The target was a bacterial homolog of stage 0 sporulation protein A. The site lay near its C-terminus, where a helix with exposed hydrophobic side chains ran beside a strand bearing glutamates and a tyrosine.

Target sequence: MNIIRIAICDDEVNIRNYLSTLIRRQAVPCDIQEYASADALFSEEMNFDLLFLDIELGGSPDADRMDGLSLARRIRDRNLSPQPLIIFVTGHEKYVYDAFDVNAFQYLVKPVDERKFAEVFGRAAAQISAGVGQNLQKLVVQFGGTSRIIARDSIYYIESHGHKAVLHLKEETVEYYAKLGELERELAGQFFRIHKGYMVNLAWVEEYNRSEVIMINGDKLLISKYKYADFVKAHLRFLQQSL

Starting binder, a helical minibinder of 74 residues: NERRIRRIQRQQARTMIKVAEQFRKIAAHNERVRAAGHSTPEDEETDKRLLEELRRLAMRYARLVKELAEVRAQ

Predicted structure:
Amino acid sequence: MNIIRIAICDDEVNIRNYLSTLIRRQAVPCDIQEYASADALFSEEMNFDLLFLDIELGGSPDADRMDGLSLARRIRDRNLSPQPLIIFVTGHEKYVYDAFDVNAFQYLVKPVDERKFAEVFGRAAAQISAGVGQNLQKLVVQFGGTSRIIARDSIYYIESHGHKAVLHLKEETVEYYAKLGELERELAGQFFRIHKGYMVNLAWVEEYNRSEVIMINGDKLLISKYKYADFVKAHLRFLQQSL
Amino acid sequence: NERRIRRIQRQQARTMIKVAEQFRKIAAHNERVRAAGHSTPEDEETDKRLLEELRRLAMRYARLVKELAEVRAQ
């Protein structure tokens, strides 16, 4: 079994020590490297499989709120194969949605719960052992001769329009030739097809009843009566896994 | 704020225990209907009640997640 190479980037020594303790309790062969700053991380060769990263890196409110996300962006812009898994660790749950723009594997809120850590770490370790990178968190959108890589967590829902799929993101829509049936298979687990014309991201469901699903942006989507029971179960399974 | 956060987290844990229990009830009911080989009107009404409770628990859990995020943002 290969040793998992783990980086911890957080400016608080007590947090780094706690995370190290939790990692070592998982009984998985690993090598842990600790960094107090983004600059320290970038001064070395980036040869880790898994990164625990503080969004609020550096202690300064203005600069450091952006440093952790900037670091993740720079890592993603590197031509690494495979890309490392990134787990954000932060004191503010409101930044969860911003973190998904950088294709994070998971998000942990301080103080880090030991049971949740074990579950998240176990999934990360299994994925690294299988040789699968962060590719599963992205959707490749083809526009004839070009393509765009879209983070799955940036998509609220997907609508069928003729021969095209319409991706509804926070501030824009993206339309391309695709079949919802194929997207349903590709995006299973996080997205659920509630109607022949709609597939919703379970992460962004605000409310629902027997006739409609309401997304966090206020959009109301028709749900097929034959899909309702399976949708309720899928939403709850998703909520359980997100713990 | 720490006391409020811990209170919400305990409510989340209690709600998820109820979610897991409700999921087991639904599975047991589905198995009974499957074993019987048919579904009666009473079975269909039971399905509706079980799913409605599951929805209520799911929405309660989702609201607690949102509430926790709001408290931590203060």
């Amino acid at each position: 079994m290969n040793i998992i190479r783990i980086a911890i980037c957080d400016d608080e020594v007590n947090i780094r020590n706690y995370l190290s303790t939790l990692i070592r309790r998982q009984a998985v062969p690993c090598d842990i490297q600790e960094y107090a700053s983004a600059d320290a991380l970038f001064s070395e060769e980036m040869n880790f499989d898994l990164l625990f990263l503080d969004i609020e890196l550096g202690g300064s409110p203005d600069a450091d709120r952006m440093d952790g996300l900037s670091l993740a962006r720079r890592i993603r812009d590197r031509n690494l194969s495979p890309q490392p898994l990134i787990i954000f660790v932060t004191g503010h749950e409101k930044y969860v949605y911003d973190a998904f723009d950088v294709n994070a594997f998971q998000y942990l809120v301080k103080p880090v719960d030991e049971r949740k850590f074990a579950e998240v770490f176990g999934r990360a370790a299994a994925q690294i052992s299988a040789g699968v990178g962060q590719n599963l968190q992205k959707l490749v959108v083809q526009f004839g001769g070009t393509s765009r890589i879209i983070a799955r967590d940036s998509i609220y829902y997907i609508e069928s329009h003729g021969h095209k799929a319409v991706l509804h993101l926070k501030e824009e829509t993206v339309e391309y030739y695709a079949k919802l049936g194929e997207l349903e298979r590709e995006l299973a687990g996080q997205f659920f097809r509630i109607h022949k014309g709609y597939m919703v991201n379970l992460a962004w469901v605000e409310e629902y009843n027997r006739s409609e699903v309401i997304m966090i942006n206020g959009d109301k989507l028709l749900i097929s009566k034959y899909k309702y029971a399976d949708f309720v179960k899928a939403h709850l399974r998703f909520l359980q896994q997100s713990l | 704020n720490e006391r409020r956060i811990r209170r919400i987290q305990r409510q989340q844990a209690r709600t998820m225990i109820k979610v897991a229990e409700q999921f087991r009830k639904i599975a047991a009911h589905n198995e009974r209907v499957r074993a019987a080989g048919h579904s009666t009107p009473e079975d269909e009404e039971t399905d509706k009640r079980l799913l409605e409770e599951l929805r209520r628990l799911a929405m309660r859990y989702a609201r607690l997640v949102k509430e926790l995020a709001e408290v931590r943002a203060q």

None of these binders was made or assayed; all structures and binding effects are predictions. Below, residues numbered up to 74 are the binder's, and all higher numbers are the target's.

The first design was L51H+E52Y+M59W, all on the binder's second helix. L51 had rested on the target's A229 and V232, and M59 on E207 and Y208, while E52 had no steady partner. It came out behind the start in the prediction, with no reliable placement on the target. Putting polar histidine against a hydrophobic patch may have hurt, though the bulky tryptophan was also suspect.

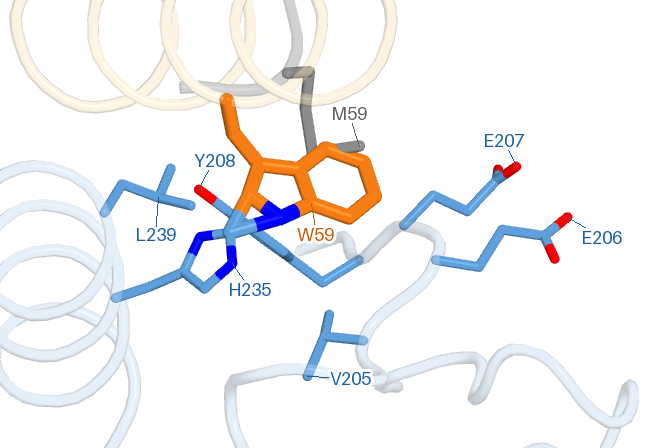
M59W near E207 and Y208, with the old side chain gray, the new one orange and target residues blue. Only one of the repeated predictions is pictured each time, with dashes for its possible hydrogen bonds; the text follows the consensus of the predictions, so the two can differ.

M16E+M59F replaced the same methionine and another on the first helix, which had touched Q240 and L243. The prediction again put the variant behind and left its position uncertain. A charge beside L243 or a rigid ring against the strand could have been responsible.

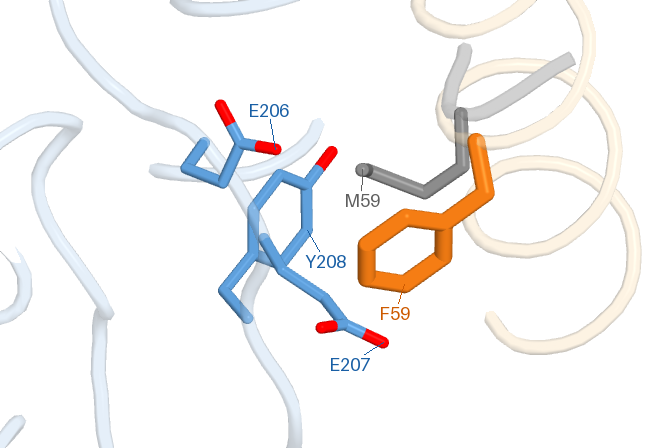
M59F, overlaid on the earlier pose, beside the target's E206, E207 and Y208.

Next came K48R+L54M+A58Y. K48 had leaned on R210, L54 on V232 and L236, and A58 on L236. This design also fell behind the start. It could not be docked with confidence, so crowding by tyrosine in an alanine's space was only a plausible explanation.

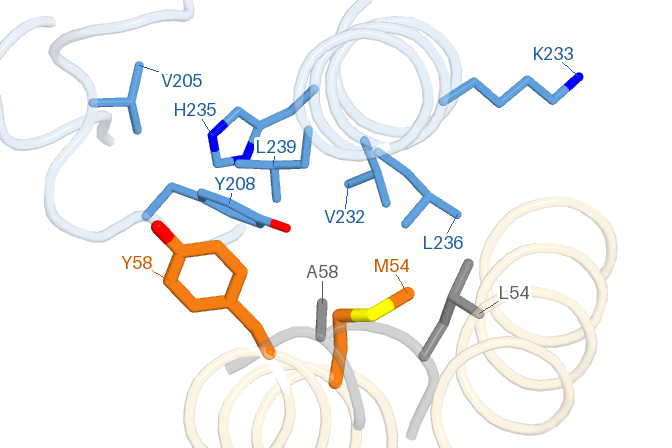
A58Y and L54M among the target's Y208, V232, H235 and L236.

In N30D+M59L+Y61D, the outgoing asparagine had grazed K233, the methionine had lain along the strand, and the tyrosine had covered L239 and L243. The result came out behind in the prediction, without a dependable pose. Exchanging an aromatic ring for a carboxylate next to two leucines seemed the likeliest cost.

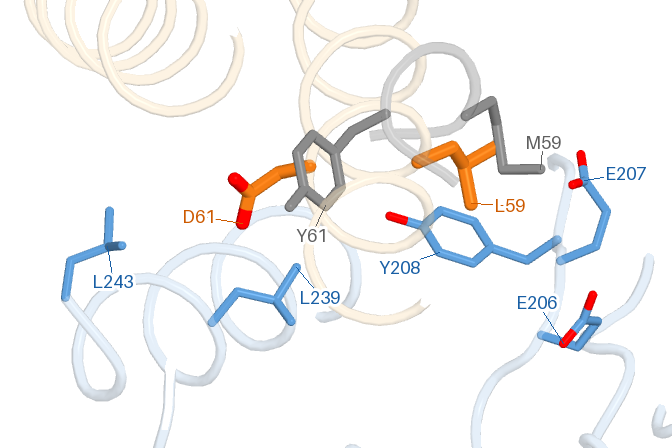
M59L and Y61D with the target's E207, Y208, L239 and L243.

M16I alone changed the methionine that met Q240 and L243. It finished about level with the start, which remained the working design. The binder shifted, and isoleucine held only Q240, suggesting that reaching L243 from here was not essential.

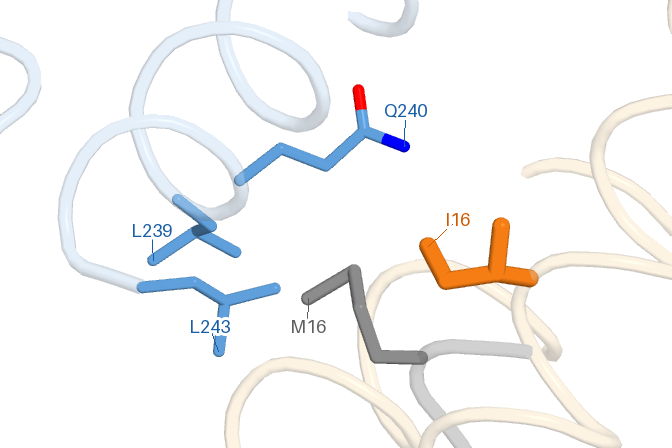
M16I beside the target's L239, Q240 and L243.

K48L altered the lysine lying against R210. This came out ahead in the prediction and became the working design. Leucine still touched R210, with the binder in a shifted pose. It probably preserved contact with the arginine's aliphatic stem while removing repulsion between two positive charges.

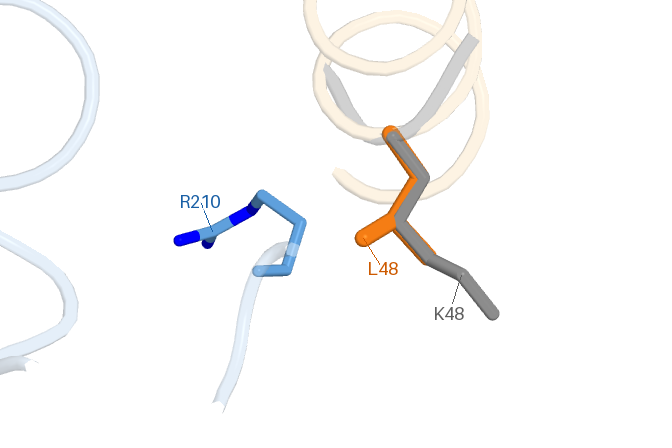
K48L at the target's R210, with the old binder overlaid on the new pose.

F23Y+A27D followed on the first helix. In the current pose F23 had contacted Y97, F100 and K233, and A27 had brushed Y97. The pair moved ahead of the working design, and both were kept. Y23 retained only K233 and D27 had no stable partner, so the contacts did not explain the gain.

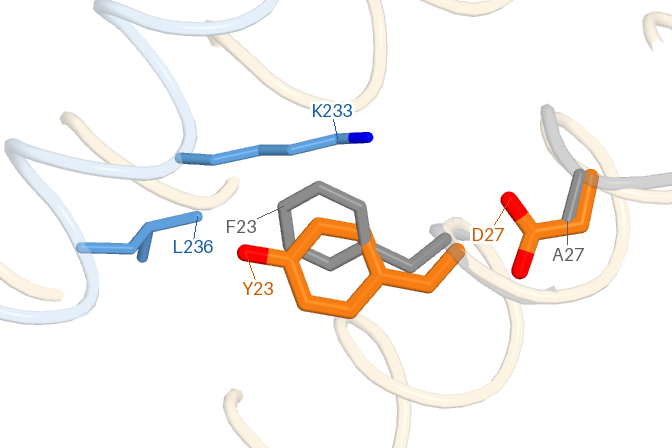
F23Y and A27D near the target's K233 and L236.

N30D+V65L+K66R changed two residues without steady contacts and a valine that had just reached L239 and S242. The prediction was essentially unchanged, and the substitutions were dropped. L65 settled on L239, R66 skimmed V205 and E206, and R55 gained a hydrogen bond to the backbone of Y208. These additions apparently brought little net benefit.

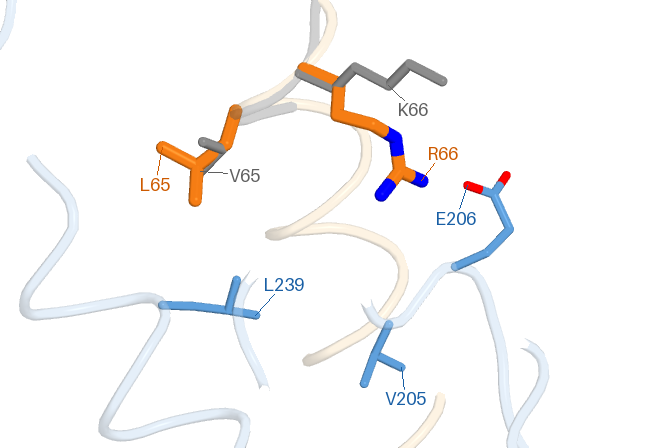
V65L and K66R with the target's V205, E206 and L239.

The next design was M16L+E52D+L54G. M16 had been touching Q240, E52 had been free of lasting contacts, and L54 had sat on V232 and L236. It came out far ahead in the prediction and took over as the working design.

The binder had repositioned. L16 now lay on L239, while G54 only grazed Y208 and L236. On the first helix, A20 gained Q240 and Y23 gained L236 and R237; on the second, L48 lost R210, L51 lost Y228, and A58 loosened from L236. Glycine usually destabilizes a helix, but removing the leucine side chain may have let the first helix settle closer to the target. No single substitution could be given the credit.

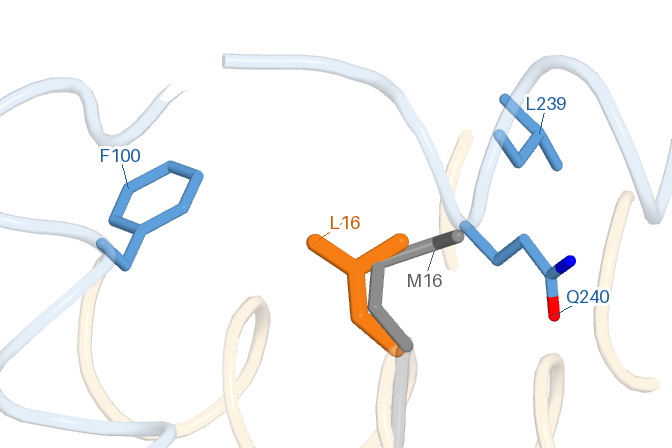
M16L near the target's F100, L239 and Q240.

R14A+L16K+Y23M took in an arginine with no steady partner, the leucine on L239, and the tyrosine spanning K233, L236, R237 and Q240. The prediction placed it far behind. K16 reached Q240 and L243, hydrogen bonding to the latter's backbone, and M23 kept the tyrosine's partners except Q240. However, A20 left Q240, and D27 lost a salt bridge it had by then formed with K233. The new hydrogen bond probably could not repay this loosening of the first helix.

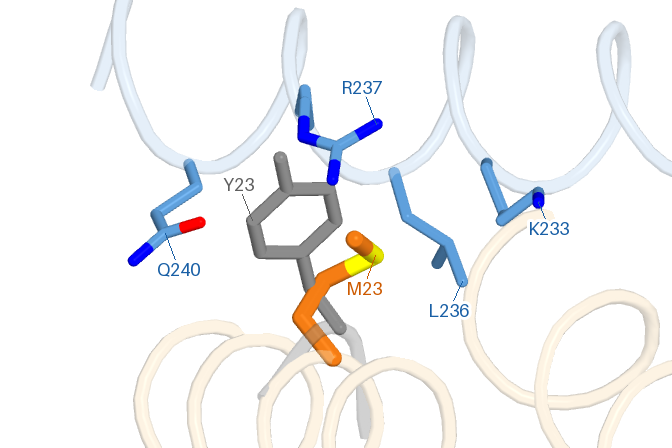
Y23M against the target's K233, L236, R237 and Q240.

A20G removed the methyl group that rested on Q240. It came out roughly even with the working design and was not adopted. Glycine made only glancing contact there, so that methyl seemed to contribute little.

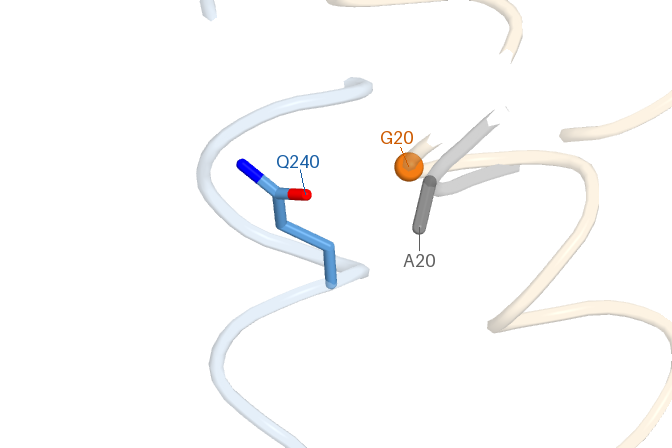
A20G opposite the target's Q240.

Q9F+Q12F+I17E changed three first-helix residues, none in steady contact with the target. This one landed far behind in the prediction. The new side chains found no regular partners either, although the pose moved and V19 picked up L239. The contacts left the loss unexplained; an effect on the binder's own helix packing was one possibility.

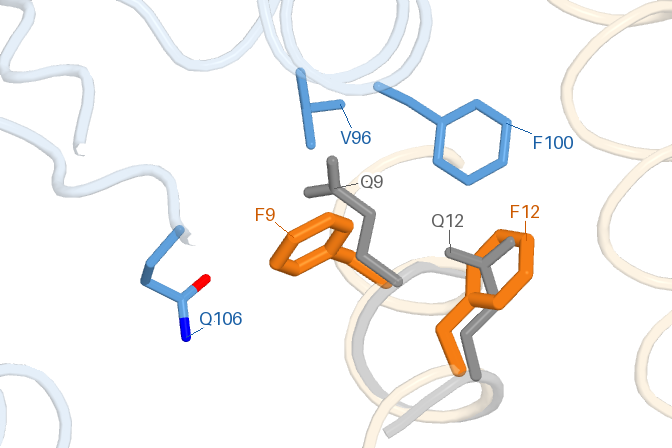
Q9F and Q12F with the target's V96, F100 and Q106.

With A58H, the change fell on an alanine lightly touching Y208, H235, L236 and L239. The design came out behind. Histidine pressed against V205, Y208 and H235 and hydrogen bonded to H235 and the backbone of E206, while D27 lost its packing on K233. Burying a larger, polar ring may have cost more than those bonds returned, consistent with the earlier design carrying tyrosine here.

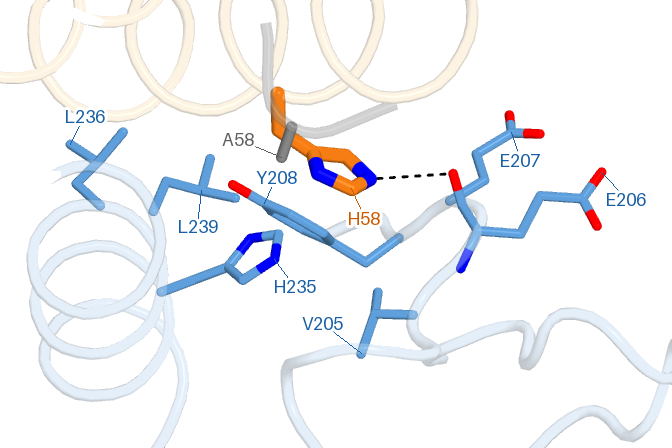
A58H among the target's V205, E206, Y208 and H235.

R14Q exchanged an arginine that had no consistent contact with the target. The prediction hardly moved, and the working design stood. Glutamine was equally unengaged, which suggested that the earlier loss with R14A+L16K+Y23M owed more to positions 16 and 23.

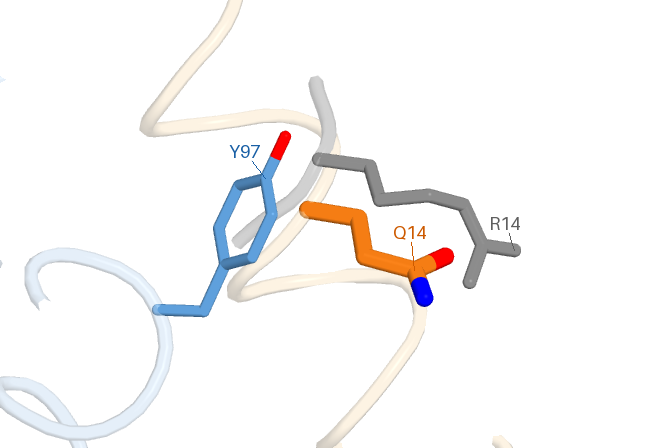
R14Q and the target's Y97.

V19I+Y23Q replaced the valine on L236 and the tyrosine stretching from K233 to Q240. It trailed far behind in the prediction. I19 touched L236, L239 and Q240, but Q23 held only Q240, and the salt bridge from D27 to K233 disappeared again. Both designs that removed Y23 had thus fared very poorly, pointing to its broad ring as a likely anchor.

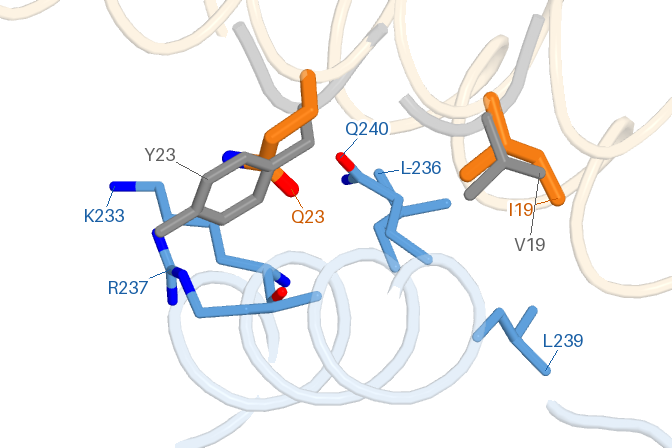
Y23Q and V19I along the target's K233, L236, R237, L239 and Q240.

In V19I+D27H+L51A+K66R, V19 had lain on L236 and L51 on A229 and V232, while D27 and K66 had formed salt bridges with K233 and E206, respectively. The combination came out ahead in the prediction, and all four substitutions were retained.

I19 covered L236 and L239, H27 lay against K233 and hydrogen bonded to it, and R66 maintained the bridge to E206. A51 touched Y228 as well as A229 and V232. Nearby, L48 gained R210 and Y228, and D52 formed a salt bridge with R210. The smaller residue at 51 may have let this part of the helix draw closer, though it was never changed alone. The presence of I19 here also implicated Y23Q in the preceding loss.

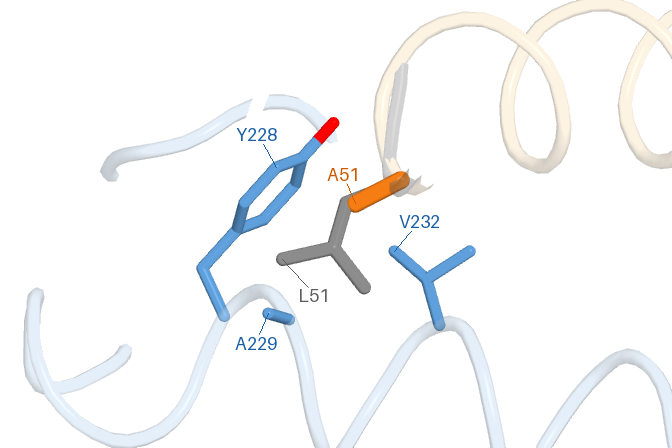
L51A facing the target's Y228, A229 and V232.

That design was the best overall, far ahead of the start in the prediction and with a confidently modelled interface. It carried M16L+V19I+F23Y+A27H+K48L+L51A+E52D+L54G+K66R.

Final sequence: NERRIRRIQRQQARTLIKIAEQYRKIHAHNERVRAAGHSTPEDEETDLRLADEGRRLAMRYARLVRELAEVRAQ

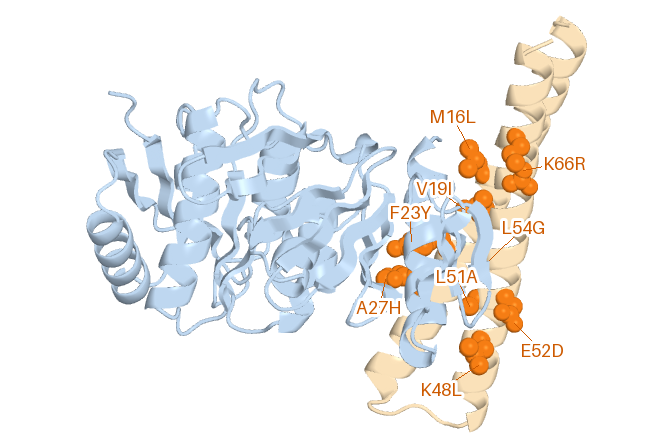
The final complex, with the target pale blue, the binder pale orange and side chains that differ from the start as orange spheres.

The predictions favored a binder that covered the target's L236, L239 and L243 with hydrophobic side chains: aliphatic at 16 and 19, with tyrosine retained at 61. They also favored an aromatic ring at 23 lying across K233, R237 and Q240, and a polar partner for K233 at 27. Near R210 the preferred arrangement was leucine at 48, the only gain traced to a single substitution, with aspartate at 52. Along the strand, R55 and M59 lay on Y208, and a basic residue at 66 paired with E206.

Small residues at 51, 54 and 58 appeared to let the surfaces fit closely. The predictions disfavored a bulky ring at 58 and, though only in combined substitutions, a charge at 16, an aromatic ring at 59, aspartate at 61 and loss of the ring at 23. Extra hydrogen bonds alone were a poor guide to predicted binding, and the largest gain came with a design that removed bulk from the middle of the interface.